Researcher: The target is a YcgL domain-containing protein from Gammaproteobacteria: MYIFSVTAKTRHDIEGFSKGQEVPFIVYINFKDLYGAEKLCQIFVIKEGFYDVVIEKRKLITEKSLQDQSLVEKDKALQEALKTGYTIQLFSRH

The starting antibody Fv, numbered sequentially along each chain, is: VH: QVQLVQSGAEVKKPGASVKVSCKASGYTFTDADIHWVRQAPGQGLEWMGYITPDTGRTKYNEKFKGKATMTSDTSASTAYMELSSLRSDDTAVYYCARSVYTQFYLKDYWGQGTTVTVSS VL: DIVMTQSPSTLSASVGDRVTITCKASQSILFFLAWYQQKPGKAPKLLISDASILQSGVPSRFSGSGSGTEFTLTISSLQPDDFATYFCQQAYILVPTFGQGTKLEIK

Predicted structure:
């Protein structure tokens, strides 16, 4: 599982951000390869209505960390990514 | 041994500018970001922004956009932060800190701080 | 921005005491929490990364725990060198934000 810290410009007004404003958010990609995970990250963010995508930071969540039940139980975005393969966690949205 | 050495204390009048330097050693300068953090007297820590020396890319806290300008010189392994149009409430200690690319905004090494005093 | 709230703001304790400082995040930050120690007139020093990973050269009496929104820093047996201000910081998302600090005073 890779987690990406991302900034991108929104094509539309969203809560807390105007059209064309830079939005920070987190993308979870359940993929084994960093190169592939970065490509999927860009693709999914663009599909969500953003542009000028910049991956600021990237971090591997190790298999050991994923076995920590207290971590997994407290994070619905992580649970969703484990089930469906990805999650985009927008600022202050579900 | 990673080390960040900042320029010395500055006393400025309102309206002046100041440029603080942060010289890095003990690692490959382009492998990490340099963050700037301020601490007003008796206050907590406030993130100002960072520069990525490899690309020159900057990110600013919106509060400091237009006040601070962050640059770097990779040949000198040195980052800079310039503060413009100084006011008395810009009086603070300014720290540089390292964050390696893979550590998600973690600040593992800090400069000693540079005190900027703005008074008439 | 993610608001980081520390408690207590000030803590008085004796040498040898077990001390616990709490940091709460306004939303989940997973385990991307750092603890810093700052002595008067000095730069912050990183003690703990990723909620629980002790940094090299930091005494083993320091430990961190927690995940999601609630985190603790523990000093198992307080030493004279440990009186300082302690800050947490979320290292998860822009804008990186700090807790307001906990001043640890030794009686």
């Amino acid at each position: 599982m890779y987690i990406f810290s991302v900034t991108a410009k929104t094509r539309h007004d969203i809560e807390g951000f105007s059209k064309g404003q830079e939005v920070p958010f987190i993308v979870y990609i359940n993929f084994k390869d960093l190169y592939g995970a970065e490509k999927l990250c860009q693709i999914f963010v663009i599909k969500e209505g953003f542009y000028d995508v910049v991956i600021e930071k990237r971090k591997l969540i190790t298999e050991k960390s994923l076995q920590d039940q207290s971590l997994v139980e407290k994070d619905k975005a992580l649970q969703e990514a484990l089930k469906t393969g990805y999650t985009i966690q927008l600022f202050s949205r579900h | 041994q990673v080390q960040l050495v900042q320029s010395g204390a500055e006393v400025k009048k309102p309206g002046a500018s100041v440029k603080v330097s942060c010289k890095a050693s003990g690692y490959t300068f382009t492998d990490a970001d340099i963050h700037w953090v301020r601490q007003a007297p008796g206050q907590g820590l406030e993130w100002m922004g960072y520069i990525t020396p490899d690309t020159g890319r900057t990110k600013y806290n919106e509060k400091f956009k237009g006040k601070a300008t962050m640059t770097s010189d990779t040949s000198a392994s040195t980052a800079y932060m310039e503060l413009s149009s100084l006011r008395s409430d810009d009086t603070a200690v300014y720290y540089c800190a390292r964050s390696v690319y893979t550590q998600f905004y973690l600040k593992d090494y800090w400069g000693q701080g540079t005190t900027v005093t703005v008074s008439s | 921005d993610i608001v980081m709230t520390q408690s207590p703001s000030t803590l008085s304790a004796s040498v040898g005491d077990r001390v616990t400082i709490t940091c709460k995040a306004s939303q989940s930050i997973l385990f991307f929490l750092a603890w810093y120690q700052q002595k008067p007139g000095k730069a912050p020093k990183l003690l703990i990364s990723d909620a629980s990973i002790l940094q090299s050269g930091v005494p083993s009496r320091f430990s961190g725990s927690g995940s999601g929104t609630e985190f603790t820093l523990t000093i198992s047996s307080l030493q004279p060198d440990d009186f300082a201000t302690y800050f947490c910081q979320q290292a998860y998302i822009l804008v990186p934000t700090f807790g307001q600090g906990t001043k640890l005073e030794i009686k």

Modeller: All structures and binding effects here are inferred by computation, not measured.

Researcher: What does heavy-chain Tyr105 to Arg do?

Modeller: It comes out far behind in the prediction. This CDR-H3 tyrosine hydrogen-bonds to target Ser5 and rests against target Ser5 and Lys57. With arginine, no reliable complex emerges, perhaps because the ring is lost and a positive charge arrives beside a lysine.

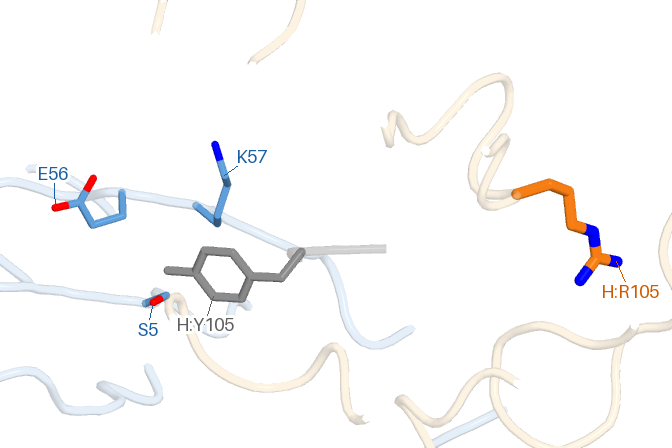
Heavy-chain Tyr105 to Arg is overlaid on the parent pose, with the old side chain gray, the new one orange, and target Ser5, Glu56 and Lys57 blue. Each close-up shows one of several predicted models, with close polar atoms joined by dashes; some don't hold up in repeat predictions, and the text doesn't count them.

Researcher: And light-chain Ile93 to Asp?

Modeller: That candidate also falls far behind. The isoleucine, in CDR-L3, lies against target Pro24, Phe25 and Ile26, while the aspartate version cannot be placed with confidence. Burying a charge on such a hydrophobic stretch is probably costly.

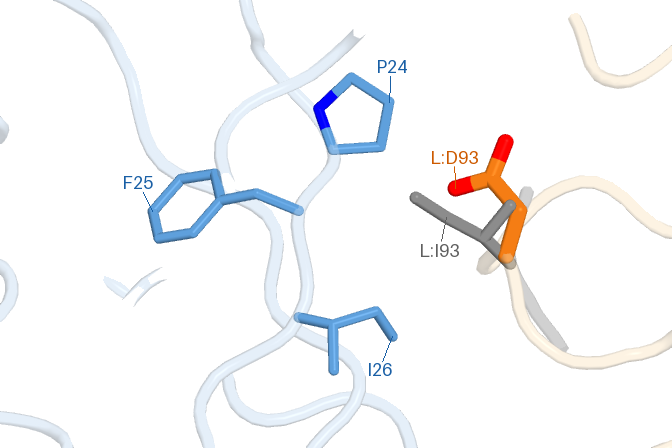
Light-chain Ile93 to Asp is overlaid on the parent pose beside target Pro24, Phe25 and Ile26.

Researcher: What about heavy-chain Lys107 to Met together with light-chain Leu94 to Ile?

Modeller: The pair comes out ahead in the prediction, and both edits enter the parent sequence. Heavy-chain position 107, in CDR-H3, has no steady target contact before or after. In CDR-L3, the leucine grazes target Thr7 and Pro24, and the isoleucine grazes only Pro24. Elsewhere, heavy-chain Lys59 loses its salt bridge to target Glu56, and light-chain Ile93 loses contact with target Phe25. These contacts do not explain the gain, and neither edit can be credited alone.

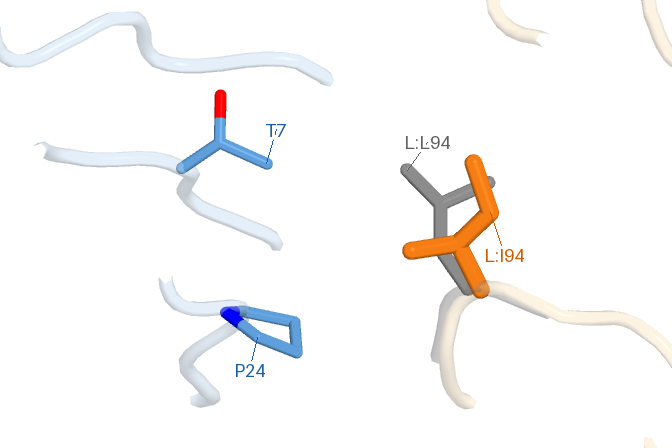
Light-chain Leu94 to Ile is shown with target Thr7 and Pro24.

Researcher: How does heavy-chain Phe104 to Asp fare?

Modeller: It lands far behind the new parent sequence. The CDR-H3 phenylalanine touches target Ile3, Phe4 and Ser5 on one side and target Lys57, Arg58 and Lys59 on the other. Aspartate gives no dependable pose despite those positive neighbours, suggesting that nonpolar packing matters more here than matching charge.

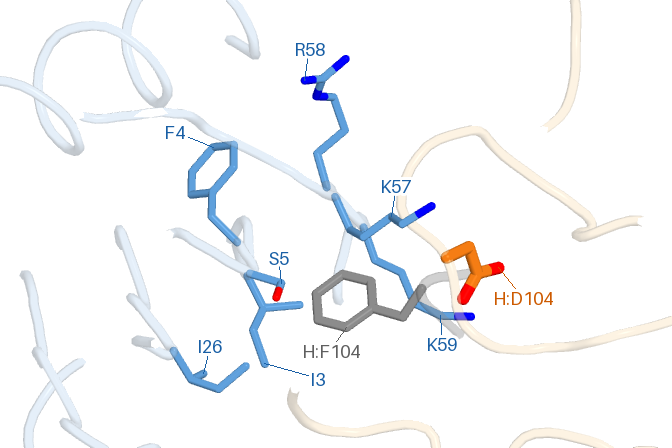
Heavy-chain Phe104 to Asp is overlaid on the parent pose among target Ile3, Ser5, Lys57, Arg58 and Lys59.

Researcher: And heavy-chain Phe104 to Tyr?

Modeller: The prediction puts it far behind too. Tyrosine keeps the ring that sits between those two target segments, yet the antibody has no convincing placement. The added hydroxyl may lack room or a hydrogen-bond partner.

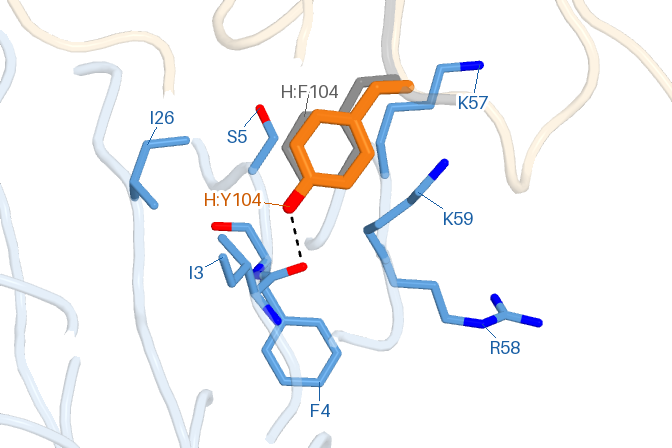
Heavy-chain Phe104 to Tyr is shown among target Ile3, Ser5, Ile26, Lys57 and Lys59.

Researcher: What happens with light-chain Asp50 to Ala?

Modeller: It comes out behind by a wide margin. This CDR-L2 aspartate forms a salt bridge with target Lys59. Alanine cannot, and the pose becomes uncertain, so the charge pair appears to be an anchor.

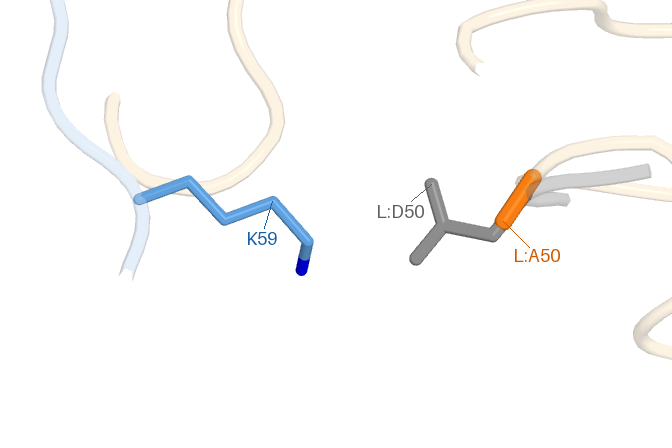
Light-chain Asp50 to Ala is shown with target Lys59.

Researcher: And heavy-chain Arg57 to Ala?

Modeller: This candidate comes out behind, though less severely. From CDR-H2, the arginine hydrogen-bonds to target Thr7, leans on target Val54 and pairs with target Glu56. Alanine has neither the reach nor the charge, which may be why no trustworthy pose results.

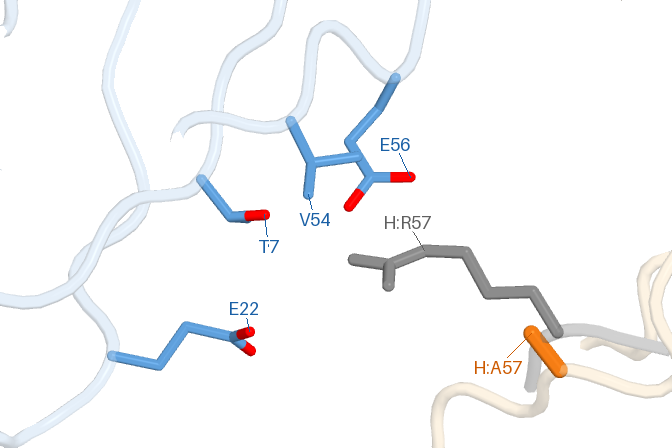
Heavy-chain Arg57 to Ala is shown with target Thr7, Glu22, Val54 and Glu56.

Researcher: What about heavy-chain Phe104 to Leu?

Modeller: It comes out far ahead in the prediction and joins the parent sequence. Leucine gives up the contacts with target Ile3, Phe4 and Ser5, keeps those with target Lys57, Arg58 and Lys59, and adds a backbone-to-backbone hydrogen bond with that arginine.

Its neighbours engage too. Heavy-chain Ser99 hydrogen-bonds to target Lys57, heavy-chain Thr102 meets target Arg58, and heavy-chain Gln103 pairs its backbone with that same residue's, although light-chain Phe31 loses contact with target Lys59. A smaller side chain that remains nonpolar plausibly lets CDR-H3 settle along the target strand. That would also fit the results for charged aspartate and bulkier tyrosine.

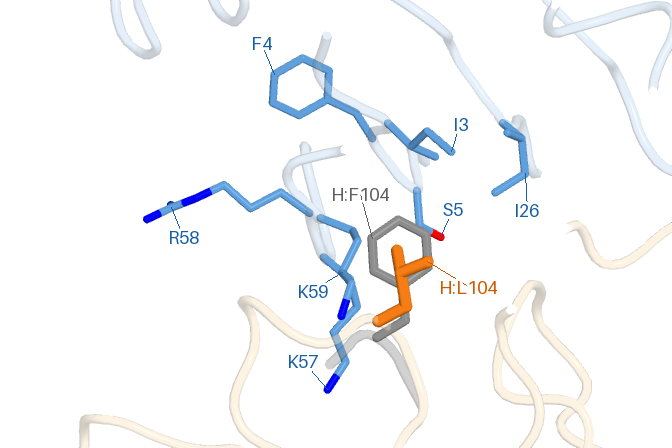
Heavy-chain Phe104 to Leu is shown among target Ile3, Ser5, Lys57, Arg58 and Lys59.

Researcher: How does heavy-chain Lys59 to Asn do?

Modeller: It comes out about level, so the lysine stays. That CDR-H2 residue hydrogen-bonds to target Thr7 and forms a salt bridge with target Glu22, whereas asparagine only brushes target Glu56. The lysine's bonds seem to add little net benefit.

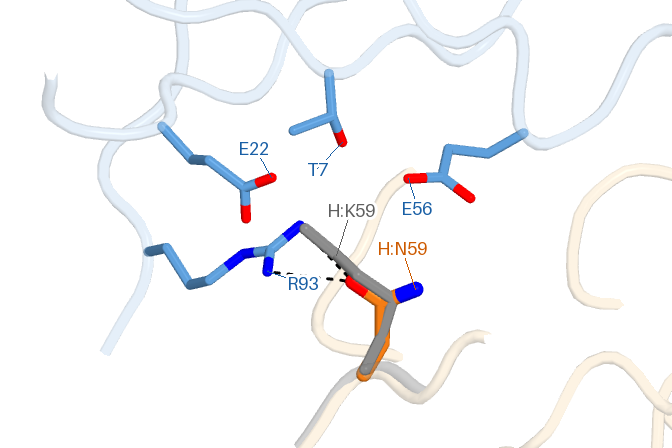
Heavy-chain Lys59 to Asn is shown with target Thr7, Glu22, Glu56 and Arg93.

Researcher: And heavy-chain Tyr101 to Glu?

Modeller: The prediction is essentially unchanged, and the edit is not kept. Either residue at this CDR-H3 position makes a backbone-to-backbone hydrogen bond with target Arg58. Glutamate adds a salt bridge to it, but the cost of drawing charges out of water may cancel the benefit.

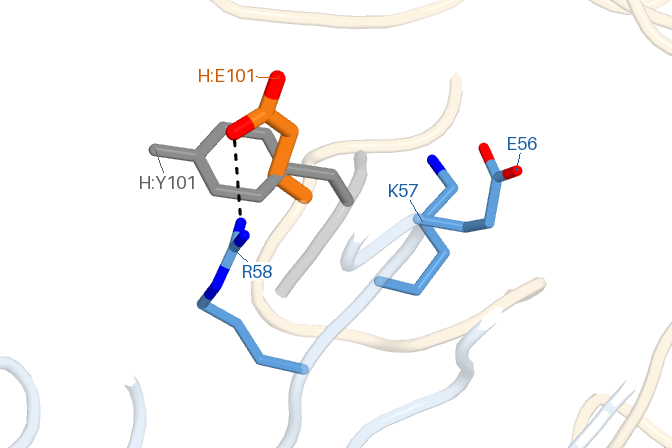
Heavy-chain Tyr101 to Glu is shown with target Glu56, Lys57 and Arg58.

Researcher: What does light-chain Tyr92 to Val do?

Modeller: It drops far behind the parent sequence. This CDR-L3 tyrosine covers target Ile26 and hydrogen-bonds to target Tyr28 and Gln89. Valine leaves the pose unresolved, probably because it is short and has no hydroxyl for those partners.

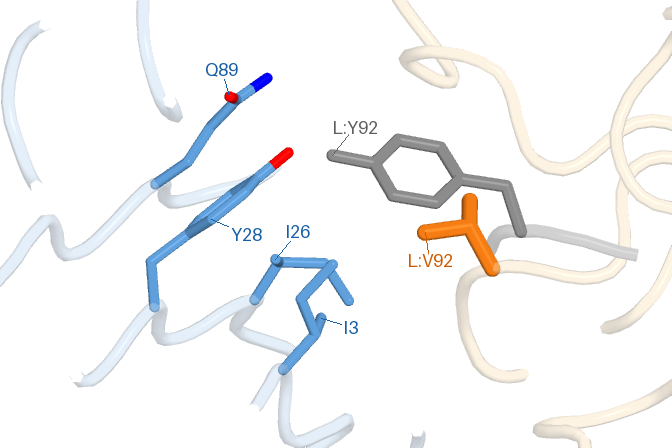
Light-chain Tyr92 to Val is shown with target Ile3, Ile26, Tyr28 and Gln89.

Researcher: What about heavy-chain Tyr105 to Arg in the current parent sequence?

Modeller: Again it comes out far behind. The tyrosine still bonds to target Ser5 and lies against target Lys57, and arginine again yields no reliable complex. The additional CDR-H3 contacts apparently cannot compensate.

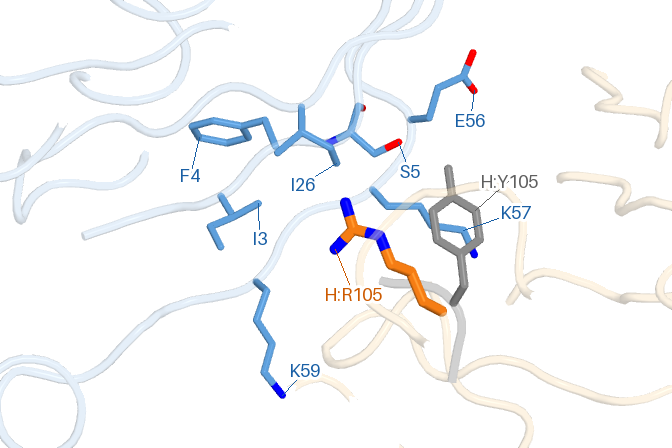
Heavy-chain Tyr105 to Arg is overlaid on the parent pose near target Ile3, Ser5, Glu56 and Lys57.

Researcher: And heavy-chain Arg57 to Lys with heavy-chain Ser99 to Lys?

Modeller: Together they finish far behind in the prediction. The arginine contacts target Val54 and Glu56, and the serine hydrogen-bonds to target Lys57. With both replaced, no clear pose remains. Lysine may imitate arginine poorly, or the lysine replacing serine may repel target Lys57, but this candidate cannot separate the two effects.

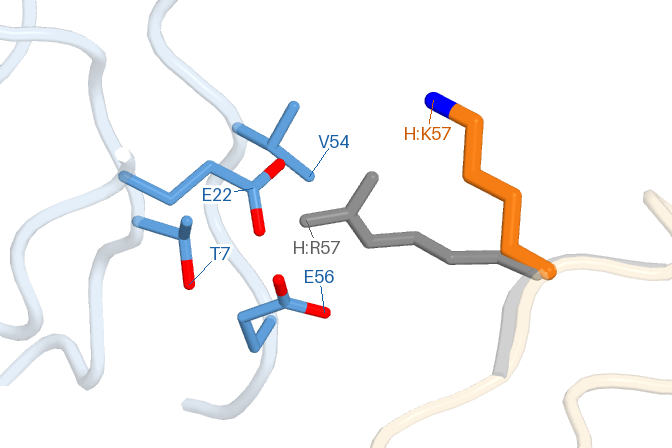
Heavy-chain Arg57 to Lys is overlaid on the parent pose with target Thr7, Glu22, Val54 and Glu56.

Researcher: How does light-chain Phe32 to Leu fare?

Modeller: It comes out ahead and is carried forward. The CDR-L1 phenylalanine touches target Ile3 and Lys59. Leucine keeps only the latter, while light-chain Phe31 regains its contact with that lysine. The smaller side chain may let its neighbour fit more closely.

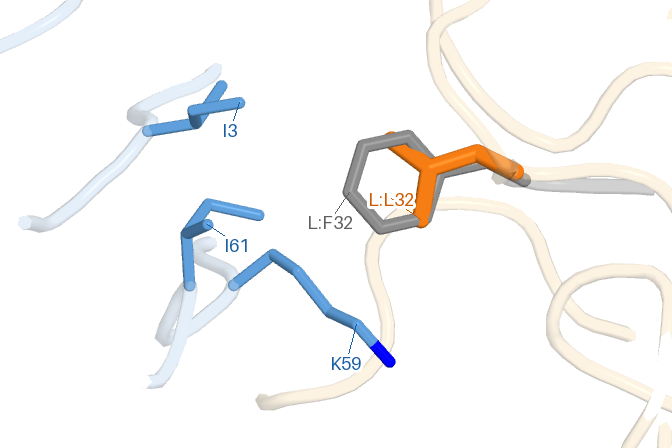
Light-chain Phe32 to Leu is shown with target Ile3, Lys59 and Ile61.

Researcher: And heavy-chain Lys59 to Asn in this parent sequence?

Modeller: The two are roughly level, and the parent sequence stays. The lysine's hydrogen bond to target Thr7 gives way to a glancing contact with target Glu56. Heavy-chain Leu104 also loses a backbone hydrogen bond to target Lys57, and light-chain Phe31 parts from target Lys59, with little predicted consequence.

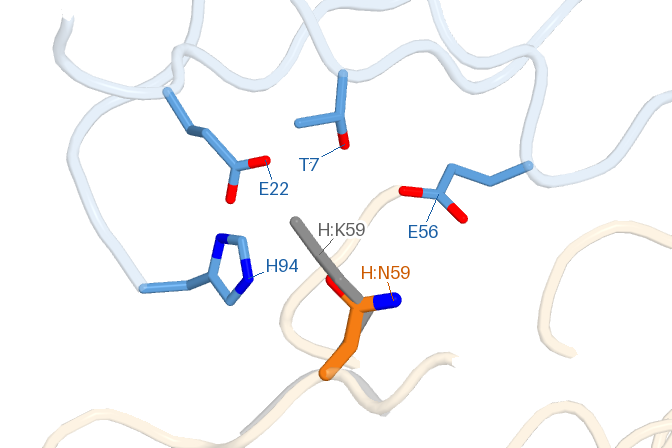
Heavy-chain Lys59 to Asn is shown with target Thr7, Glu22, Glu56 and His94.

Researcher: Which candidate is best overall?

Modeller: The one combining heavy-chain Phe104 to Leu and Lys107 to Met with light-chain Phe32 to Leu and Leu94 to Ile. It comes out far ahead of the start, with a confidently predicted interface.

Its sequence is: VH: QVQLVQSGAEVKKPGASVKVSCKASGYTFTDADIHWVRQAPGQGLEWMGYITPDTGRTKYNEKFKGKATMTSDTSASTAYMELSSLRSDDTAVYYCARSVYTQLYLMDYWGQGTTVTVSS VL: DIVMTQSPSTLSASVGDRVTITCKASQSILFLLAWYQQKPGKAPKLLISDASILQSGVPSRFSGSGSGTEFTLTISSLQPDDFATYFCQQAYIIVPTFGQGTKLEIK

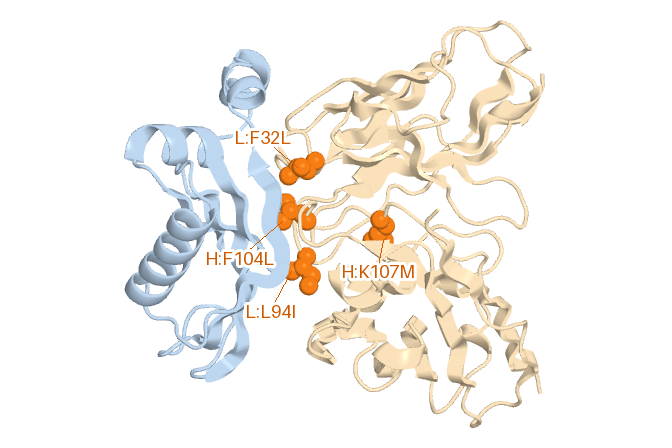
The whole final complex shows the target in pale blue, the antibody in pale orange, and side chains differing from the start as orange spheres.

Researcher: What does this target want from a binder?

Modeller: The predictions favor a CDR-H3 whose backbone pairs with the target strand at Arg58, with a compact, nonpolar leucine at heavy-chain 104. Leucine is also preferred over phenylalanine at light-chain 32. Tyrosines that both pack and hydrogen-bond suit heavy-chain 105 and light-chain 92, and a hydrophobic residue suits light-chain 93, beside target Ile26. The favored charge pairs are light-chain Asp50 with target Lys59 and heavy-chain Arg57 with target Glu56. Heavy-chain Asp33 also pairs with target Lys57, though no candidate tests it.

The predictions disfavor aspartate at the nonpolar positions, tyrosine at heavy-chain 104, arginine at heavy-chain 105, and trimming light-chain Asp50, light-chain Tyr92 or heavy-chain Arg57. Salt bridges from heavy-chain 59 or 101 make little difference, so close fit appears to matter more than adding charge pairs.